# Side-chain swaps in an antibody Fv designed against NEQ431

The target is the UPF0215 protein NEQ431 from Nanoarchaeum equitans.

Target sequence: MKKFARFIGIDDGYFVRNVHKKTKLIGAITKHTILDGVLSREITIDGDDVSEKIIDMIKNSNHYYQIRGIILYGITFAGFNIADVELIYKNLGLPIIIVMERPPKDIFYKAIEKYKPNGIELIKKAGPIYKTKTPFGYTYYQVYGIDKDTASNIINNLAIVSKIPEPARVAHMIARGVTKGDSSKPRAGGDSNPGPAG

Starting antibody: VH: QVQLQESGPGLVKPSETLSLTCTVSGYSITDYYVHWVRQAPGKGLEWLGYIYYTGVTDYNTPFTSRLTISVDTSKNQFSLKLSSVTAADTAVYYCARDEETKEYGSGWIFEGYFDYWGQGTLVTVSS VL: EIVLTQSPDFQSVTPKEKVTITCRASQSIGSHIHWYQQKPDQSPKLLIKTASESFSGIPSRFSGSGSGTDFTLTINSLEAEDAATYYCQQSNSWPFTFGQGTKLEIK

Predicted starting complex, target first:
Amino acid sequence: MKKFARFIGIDDGYFVRNVHKKTKLIGAITKHTILDGVLSREITIDGDDVSEKIIDMIKNSNHYYQIRGIILYGITFAGFNIADVELIYKNLGLPIIIVMERPPKDIFYKAIEKYKPNGIELIKKAGPIYKTKTPFGYTYYQVYGIDKDTASNIINNLAIVSKIPEPARVAHMIARGVTKGDSSKPRAGGDSNPGPAG
Amino acid sequence: QVQLQESGPGLVKPSETLSLTCTVSGYSITDYYVHWVRQAPGKGLEWLGYIYYTGVTDYNTPFTSRLTISVDTSKNQFSLKLSSVTAADTAVYYCARDEETKEYGSGWIFEGYFDYWGQGTLVTVSS
Amino acid sequence: EIVLTQSPDFQSVTPKEKVTITCRASQSIGSHIHWYQQKPDQSPKLLIKTASESFSGIPSRFSGSGSGTDFTLTINSLEAEDAATYYCQQSNSWPFTFGQGTKLEIK
């Protein structure tokens, strides 16, 4: 991987179902691990527009021809708005890596079958889940338009403060920051202050 | 400070309806699920069901005909009703919270573990 | 429904010893297992999440391991306050289920 290769990490913002109709979609462009640009769009909660918004956001950016890959933080956005990796790859010609901190539960697949059955085919297109060891633990990932070993090297080169690669991690922070007002996860009592009382 | 507190009658007659309320505070209910778990005296833990703040809910199979879990978001209250009770329903009833997470990219997916529990309330089913 | 079988049901242990509690799932659950401690007349307390991740503020003597169907909670150098009943819980499939519990007593 080139020292100055650019990647875009993509995540969605905070939302409240039945209150909000849309939330933010954030693209964080890094030169290696240094933030180089931020892109944004809106997507529909439980909608079908995330793939087209990803395509539009990247294709109409000043960075399009410099970006070498897309790192998605999960395959679902704004609830059940599910990325079509085949459509995205076909329109942008960019390899796609989907990252997650743990493999999906069986409950997740059952929920898709029940609440968004047309999304089953989109999930199947993303292929098998692989894992790679990082200094921060195992990162789970899927690939489209790139082999799993090249993706593993990219993940390890970009995972510098957590097992989630910097483009996706930064996209998550910006998305929470602009929609919730604070990029920190709102955990009352938090992981630093555990216990039954708080 | 995060708090969950169960309340309701401690004694319920057979064939009647057990009705409990879990009042929550110190956190945003839109980021969490609430689960009900019970424990018969001297026995293990039994999961009853969950509810999301939107009213989406599901129940453990043996309870689907008798259990209703609901939410009143204006009061930060989650309620449990279990109809047609018998002595087998005597237990300590807990509400517990489970964080909504984005790690697979779905804002409605839960972590699956219970970070905070109420203190529990004993309900005895007796004539 | 996924059955979780803990072993042993009971154990009487000496302080400072290493204690191992196992939990076996009736089918693969990945790493979606969680461990709780319950002292008499108290609600359960989360110790280990997702097989091996220590919950915040839990003493380092508690650790978890395993994946698939076989999981272990380890207490390195047991302390007197660790006398309690321990439960595993799975979140991979509906319904959520708990193991039957392991009661630790101090000799």

All structures and outcomes described here come from computation, and none has been measured by experiment.

## Heavy E99P

Our model suggests that heavy E99P (numbering runs sequentially along each chain) does not affect recognition of the target. In CDR-H3, the glutamate lies against target K185 and R187 and forms salt bridges with both. Proline, being uncharged, cannot replace these bridges and makes no lasting contact.

The antibody shifts, losing further links such as the salt bridge from heavy D31 to target K180, while heavy D58 gains one to target K114. Such gains may offset the losses. The starting design remains the running best.

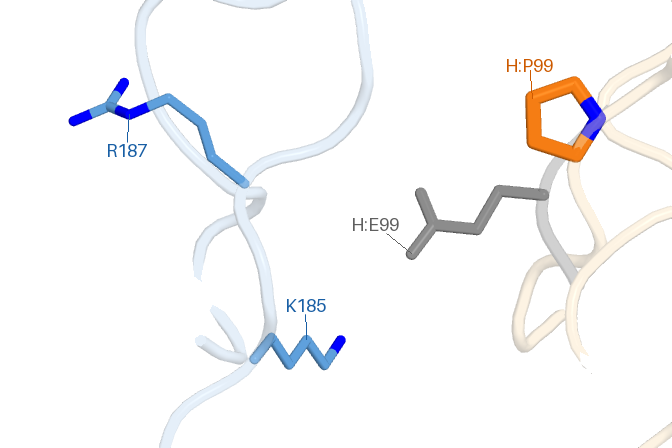
Heavy E99P, with the old side chain in gray, the new one in orange, and target K185 and R187 in blue. Here and below, any dashes link polar atoms that lie close in one sampled model; only those that persist from model to model count as bonds in the text.

## Light H32F

The light H32F variant is predicted to be no different from the running best in binding. This CDR-L1 histidine rests on target K105 and hydrogen-bonds to the backbone of target P103. Phenylalanine keeps the packing but has no polar group for the bond.

The pose adjusts, and heavy Y53 and T54 pack against target R17 as other heavy-chain contacts break. A plain aromatic ring seems an adequate substitute, but the swap is not kept.

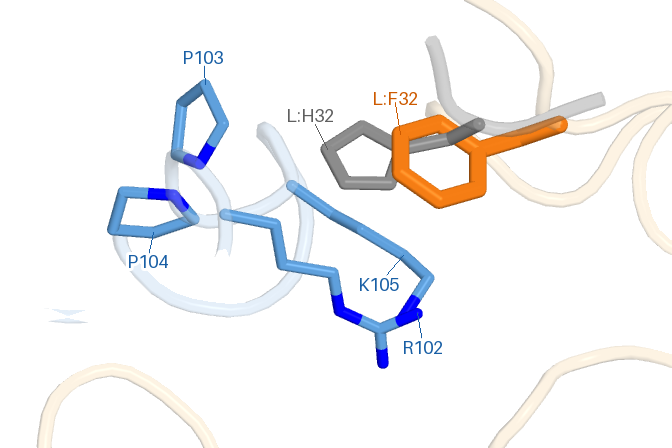
Light H32F beside target R102, P103, P104 and K105.

## Light H32D

Against the running best, the light H32D variant loses on predicted affinity. Aspartate still touches target K105 and trades the hydrogen bond to target P103 for a salt bridge with target R102. As the antibody moves, heavy Y53 comes off target V16 and heavy D31 parts from target K180.

An acid looks well suited to this basic loop, yet the new charge pair apparently cannot make up for removing a ring. Histidine stays.

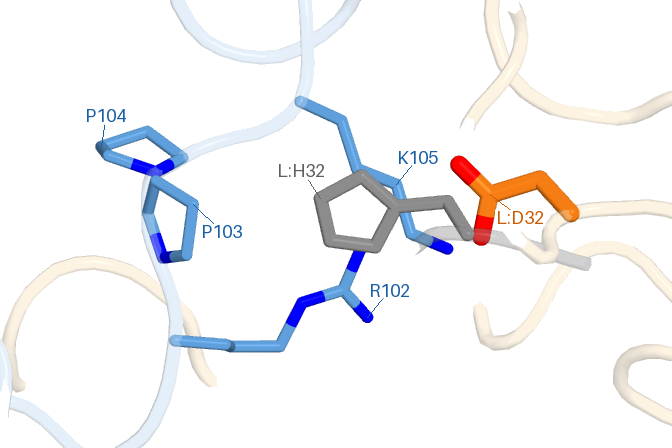
Light H32D with the target loop from R102 to K105.

## Light H32Y

Our model suggests that light H32Y enhances recognition of the target. Tyrosine does both of histidine's jobs, lying against target K105 and hydrogen-bonding to the backbone of target P103. The pose holds, although heavy T30 loses its hydrogen bond to target Y14.

Since phenylalanine only matches histidine, the advantage probably comes from combining a large ring with a hydroxyl that reaches the backbone. This mutant becomes the running best.

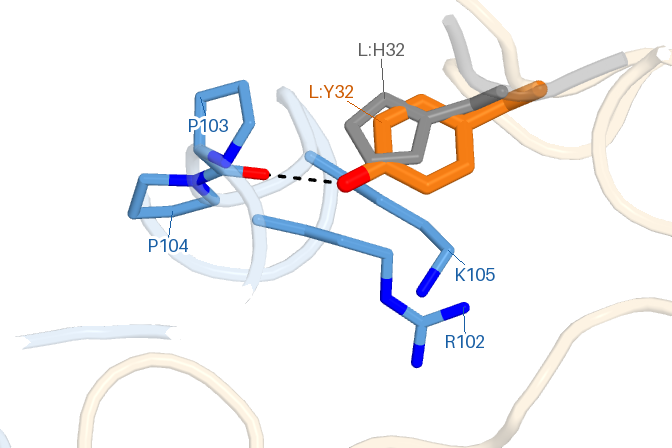
Light H32Y next to target R102, P103, P104 and K105.

## Heavy D115Q and light F96S

The variant carrying heavy D115Q and light F96S is predicted to be a much weaker binder than the running best. Heavy position 115, in CDR-H3, is peripheral with either residue: aspartate grazes target G189, and glutamine grazes target P194 and G195. Light F96, in CDR-L3, packs against target I107, a contact that the small, polar serine gives up.

In the altered pose, heavy F110 also leaves target I107. Uncovering this hydrophobic side chain is a plausible cause, though the effects of the two swaps cannot be separated. Neither is retained.

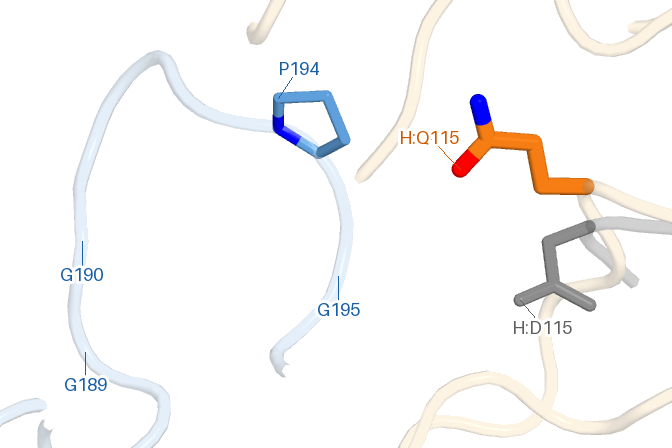
Heavy D115Q with target G189, G190, P194 and G195.

## Light T50D

Against the running best, the light T50D variant ties on computed affinity. The CDR-L2 threonine has no persistent partner, and aspartate only brushes target R102, forming no salt bridge despite their opposite charges.

The antibody repositions so that heavy D31 pairs with target R187, while heavy W108 and I109 lose their packing against target F80 and F108, respectively. The running best is unchanged.

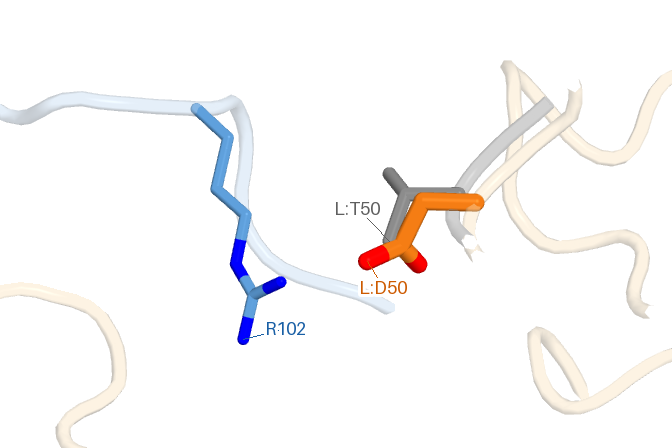
Light T50D near target R102.

## Heavy G107D and heavy I109W

Our model suggests that heavy G107D and I109W together do not affect recognition of the target. Both lie in CDR-H3. Where glycine has no stable contact, aspartate rests on target G74 and hydrogen-bonds to target I75 and T76. Tryptophan keeps isoleucine's contact with target F108 and extends to target I107, A111 and the C-terminal tail.

The pose changes, however, separating heavy W108 from target F80 and heavy T30 from target V16. These losses, or the cost of stripping water from a carboxylate, may cancel the gains. The pair is set aside.

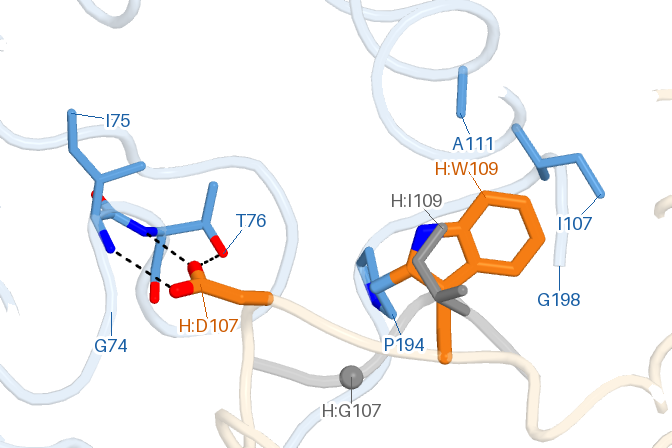
Heavy G107D and I109W among target G74, I75, T76, I107, A111, P194 and G198.

## Light Y32M

The light Y32M variant is expected to be a far weaker binder than the running best. The swap removes the tyrosine that engages target P103 and K105, and the mutant cannot be placed reliably on the target, so methionine's contacts are unknown.

Methionine is flexible and has neither ring nor hydroxyl. Taken with the aspartate result, this suggests that the position prefers an aromatic side chain. Tyrosine is retained.

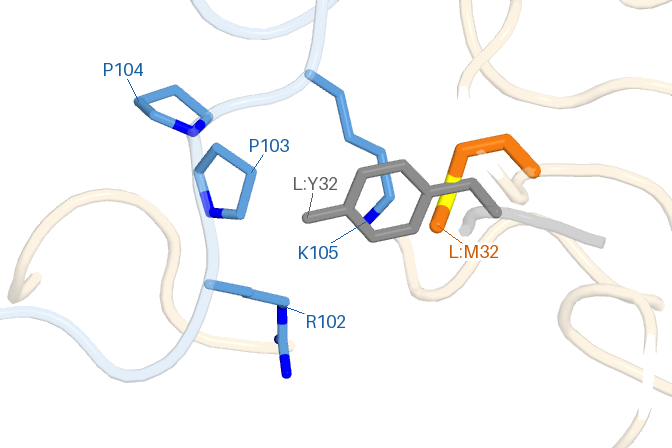
Light Y32M shown with target R102, P103, P104 and K105.

## Heavy V56D and light F96Y

Against the running best, the variant with heavy V56D and light F96Y wins on predicted affinity. In CDR-H2, valine simply leans on target Y115. Aspartate preserves that contact, adds a hydrogen bond to the same residue and forms a salt bridge with target K114. At light position 96, tyrosine touches target I107 more lightly than phenylalanine does. Elsewhere, light Y32 gains packing against target R102.

The new polar contacts offer a reasonable explanation, but neither swap is tested alone. Both pass into the new running best.

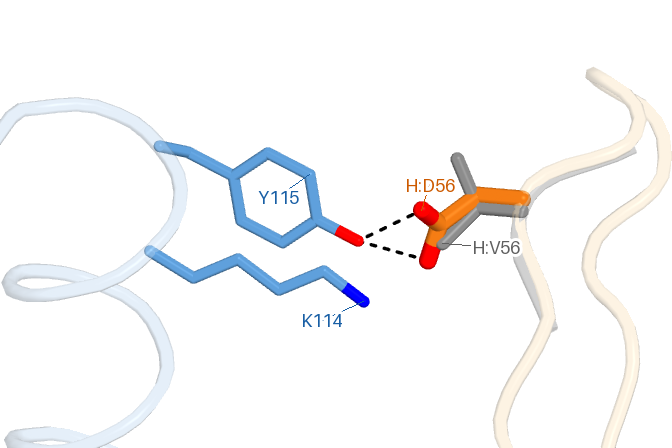
Heavy V56D beside target K114 and Y115.

## Heavy D56V and light Y96R

Our model suggests that heavy D56V with light Y96R severely hinders recognition of the target. The first swap removes the acid that engages target K114 and Y115, and the second puts a positive charge at a position bordering target I107. No dependable pose emerges from which to read new contacts.

Valine is tolerated at heavy position 56 in the earlier light H32Y design, which differs from this mutant only at light position 96. Suspicion therefore falls on arginine, presumably a poor neighbor for isoleucine. Both swaps are discarded.

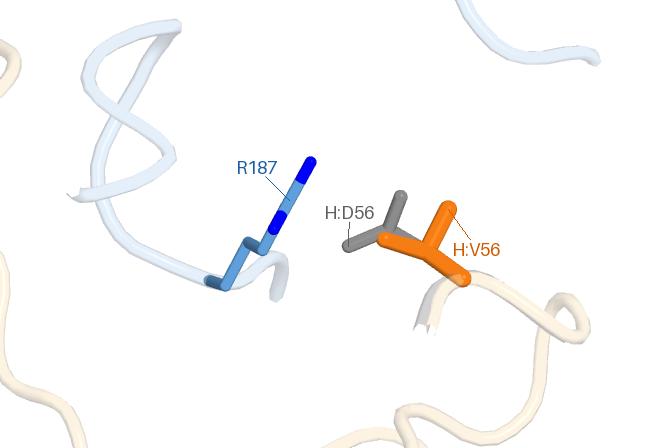
Heavy D56V with target R187, the old binder superimposed on the new pose.

## Heavy Y104M

The heavy Y104M variant is predicted to bind about as well as the running best. This CDR-H3 tyrosine nestles among target I75, M100, P104 and F108, hydrogen-bonds to target Q142, and uses its backbone to bond with target I75 and T76. In a shifted pose, methionine instead meets target Y73, E101 and H172.

Heavy V2, Y27 and S28 also pick up contacts with the target's tail, but the contacts do not fully explain why so well-connected a tyrosine is replaceable. The running best keeps it.

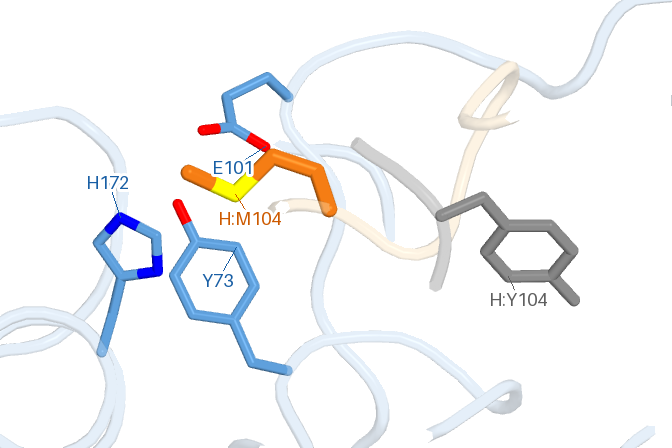
Heavy Y104M with target Y73, E101 and H172, the old binder overlaid on the new pose.

## Light T50F

Against the running best, the light T50F variant wins on modelled affinity. Threonine now just grazes target R102, whereas phenylalanine packs against it. As the pose adjusts, heavy D31 gains a hydrogen bond to target Y14, and heavy D56 stops packing against target Y115.

Arginine's aliphatic stem and flat guanidinium group both offer surfaces for a ring. That may be why phenylalanine helps where the shorter aspartate, in an earlier background, makes no difference. This mutant becomes the running best.

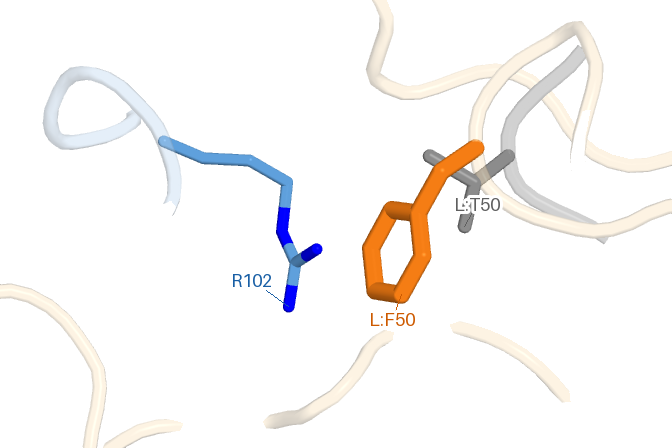
Light T50F beside target R102.

## Heavy R97S

Our model suggests that heavy R97S leaves recognition of the target essentially unchanged. Neither residue, at the base of CDR-H3, makes sustained contact with the target, so the changes are indirect. Heavy E111 gains a salt bridge to target K185, while heavy E100 loses one to target R17 and heavy F110 comes away from target I107. The exchanges appear to balance, and arginine stays.

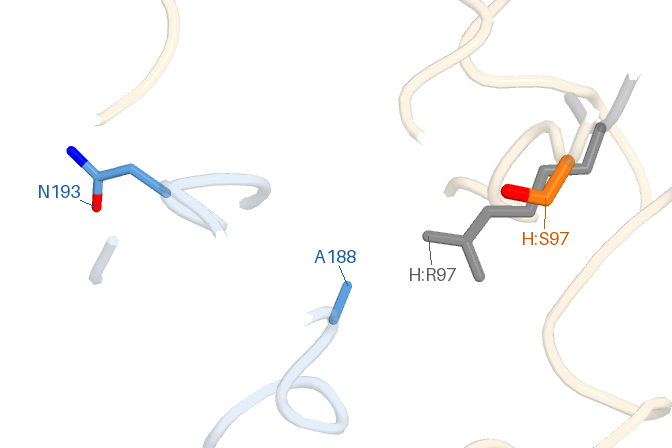
Heavy R97S with target A188 and N193.

## Light F55T

The light F55T variant is computed to be no different from the running best in binding. The CDR-L2 phenylalanine has no regular target partner, and threonine only skims target G190 and S192.

Farther away, heavy T101, K102 and S106 gain contacts as heavy W108 and I109 lose some, with no evident net benefit. The swap is not carried forward.

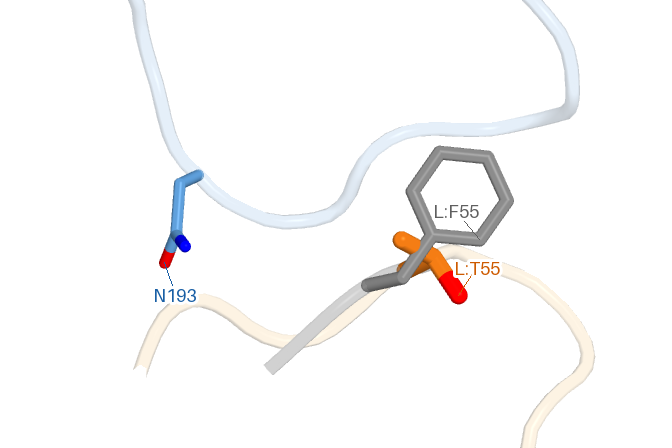
Light F55T near target N193.

## Light H32Y, T50F and F96Y with heavy V56D

The best design overall combines these four swaps. Its interface is modelled with confidence, and it is predicted to bind far better than the starting antibody.

Final sequence: VH: QVQLQESGPGLVKPSETLSLTCTVSGYSITDYYVHWVRQAPGKGLEWLGYIYYTGDTDYNTPFTSRLTISVDTSKNQFSLKLSSVTAADTAVYYCARDEETKEYGSGWIFEGYFDYWGQGTLVTVSS VL: EIVLTQSPDFQSVTPKEKVTITCRASQSIGSYIHWYQQKPDQSPKLLIKFASESFSGIPSRFSGSGSGTDFTLTINSLEAEDAATYYCQQSNSWPYTFGQGTKLEIK

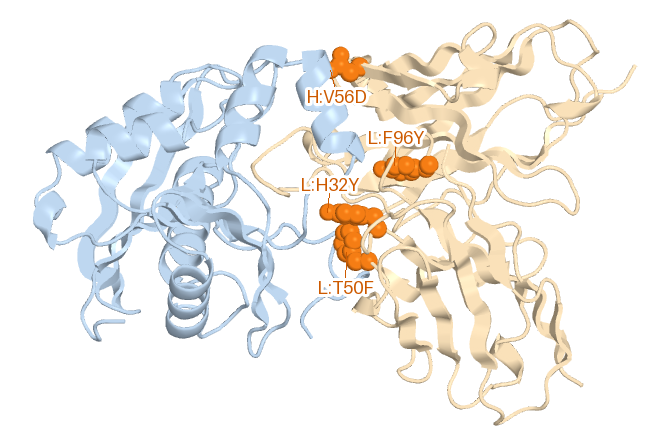
The whole final complex, with the target in pale blue, the binder in pale orange and the side chains that differ from the start as orange spheres.

## What the target asks of a binder

The predictions favor aromatic side chains along the target's stretch from R102 to I107. Tyrosine does best at light position 32, covering target R102 and K105 while bonding to the P103 backbone, and phenylalanine at light position 50 adds packing on target R102. Light W94, light Y96 and heavy F110 surround target I107, with light N92 holding the adjacent backbone. Aspartate at heavy position 56 is favored in combination with light Y96, although it is not among the main contacts of the final complex.

CDR-H3 supplies much of the remaining interface. Heavy K102 offers a positive charge to target D11 and D12, the small heavy S106 hydrogen-bonds to the target loop around T76, and heavy Y104, W108 and I109 provide hydrophobic bulk, with some tolerance for other large residues at 104 and 109. Heavy T30, D31 and Y53 engage the target loop from Y14 to R17.

The predictions disfavor aspartate or methionine at light position 32 and, judging from double mutants, serine or arginine at light position 96. Acids placed near target R102 bring no predicted gain at either position tried, so the favored way to meet this basic loop is with a well-placed ring.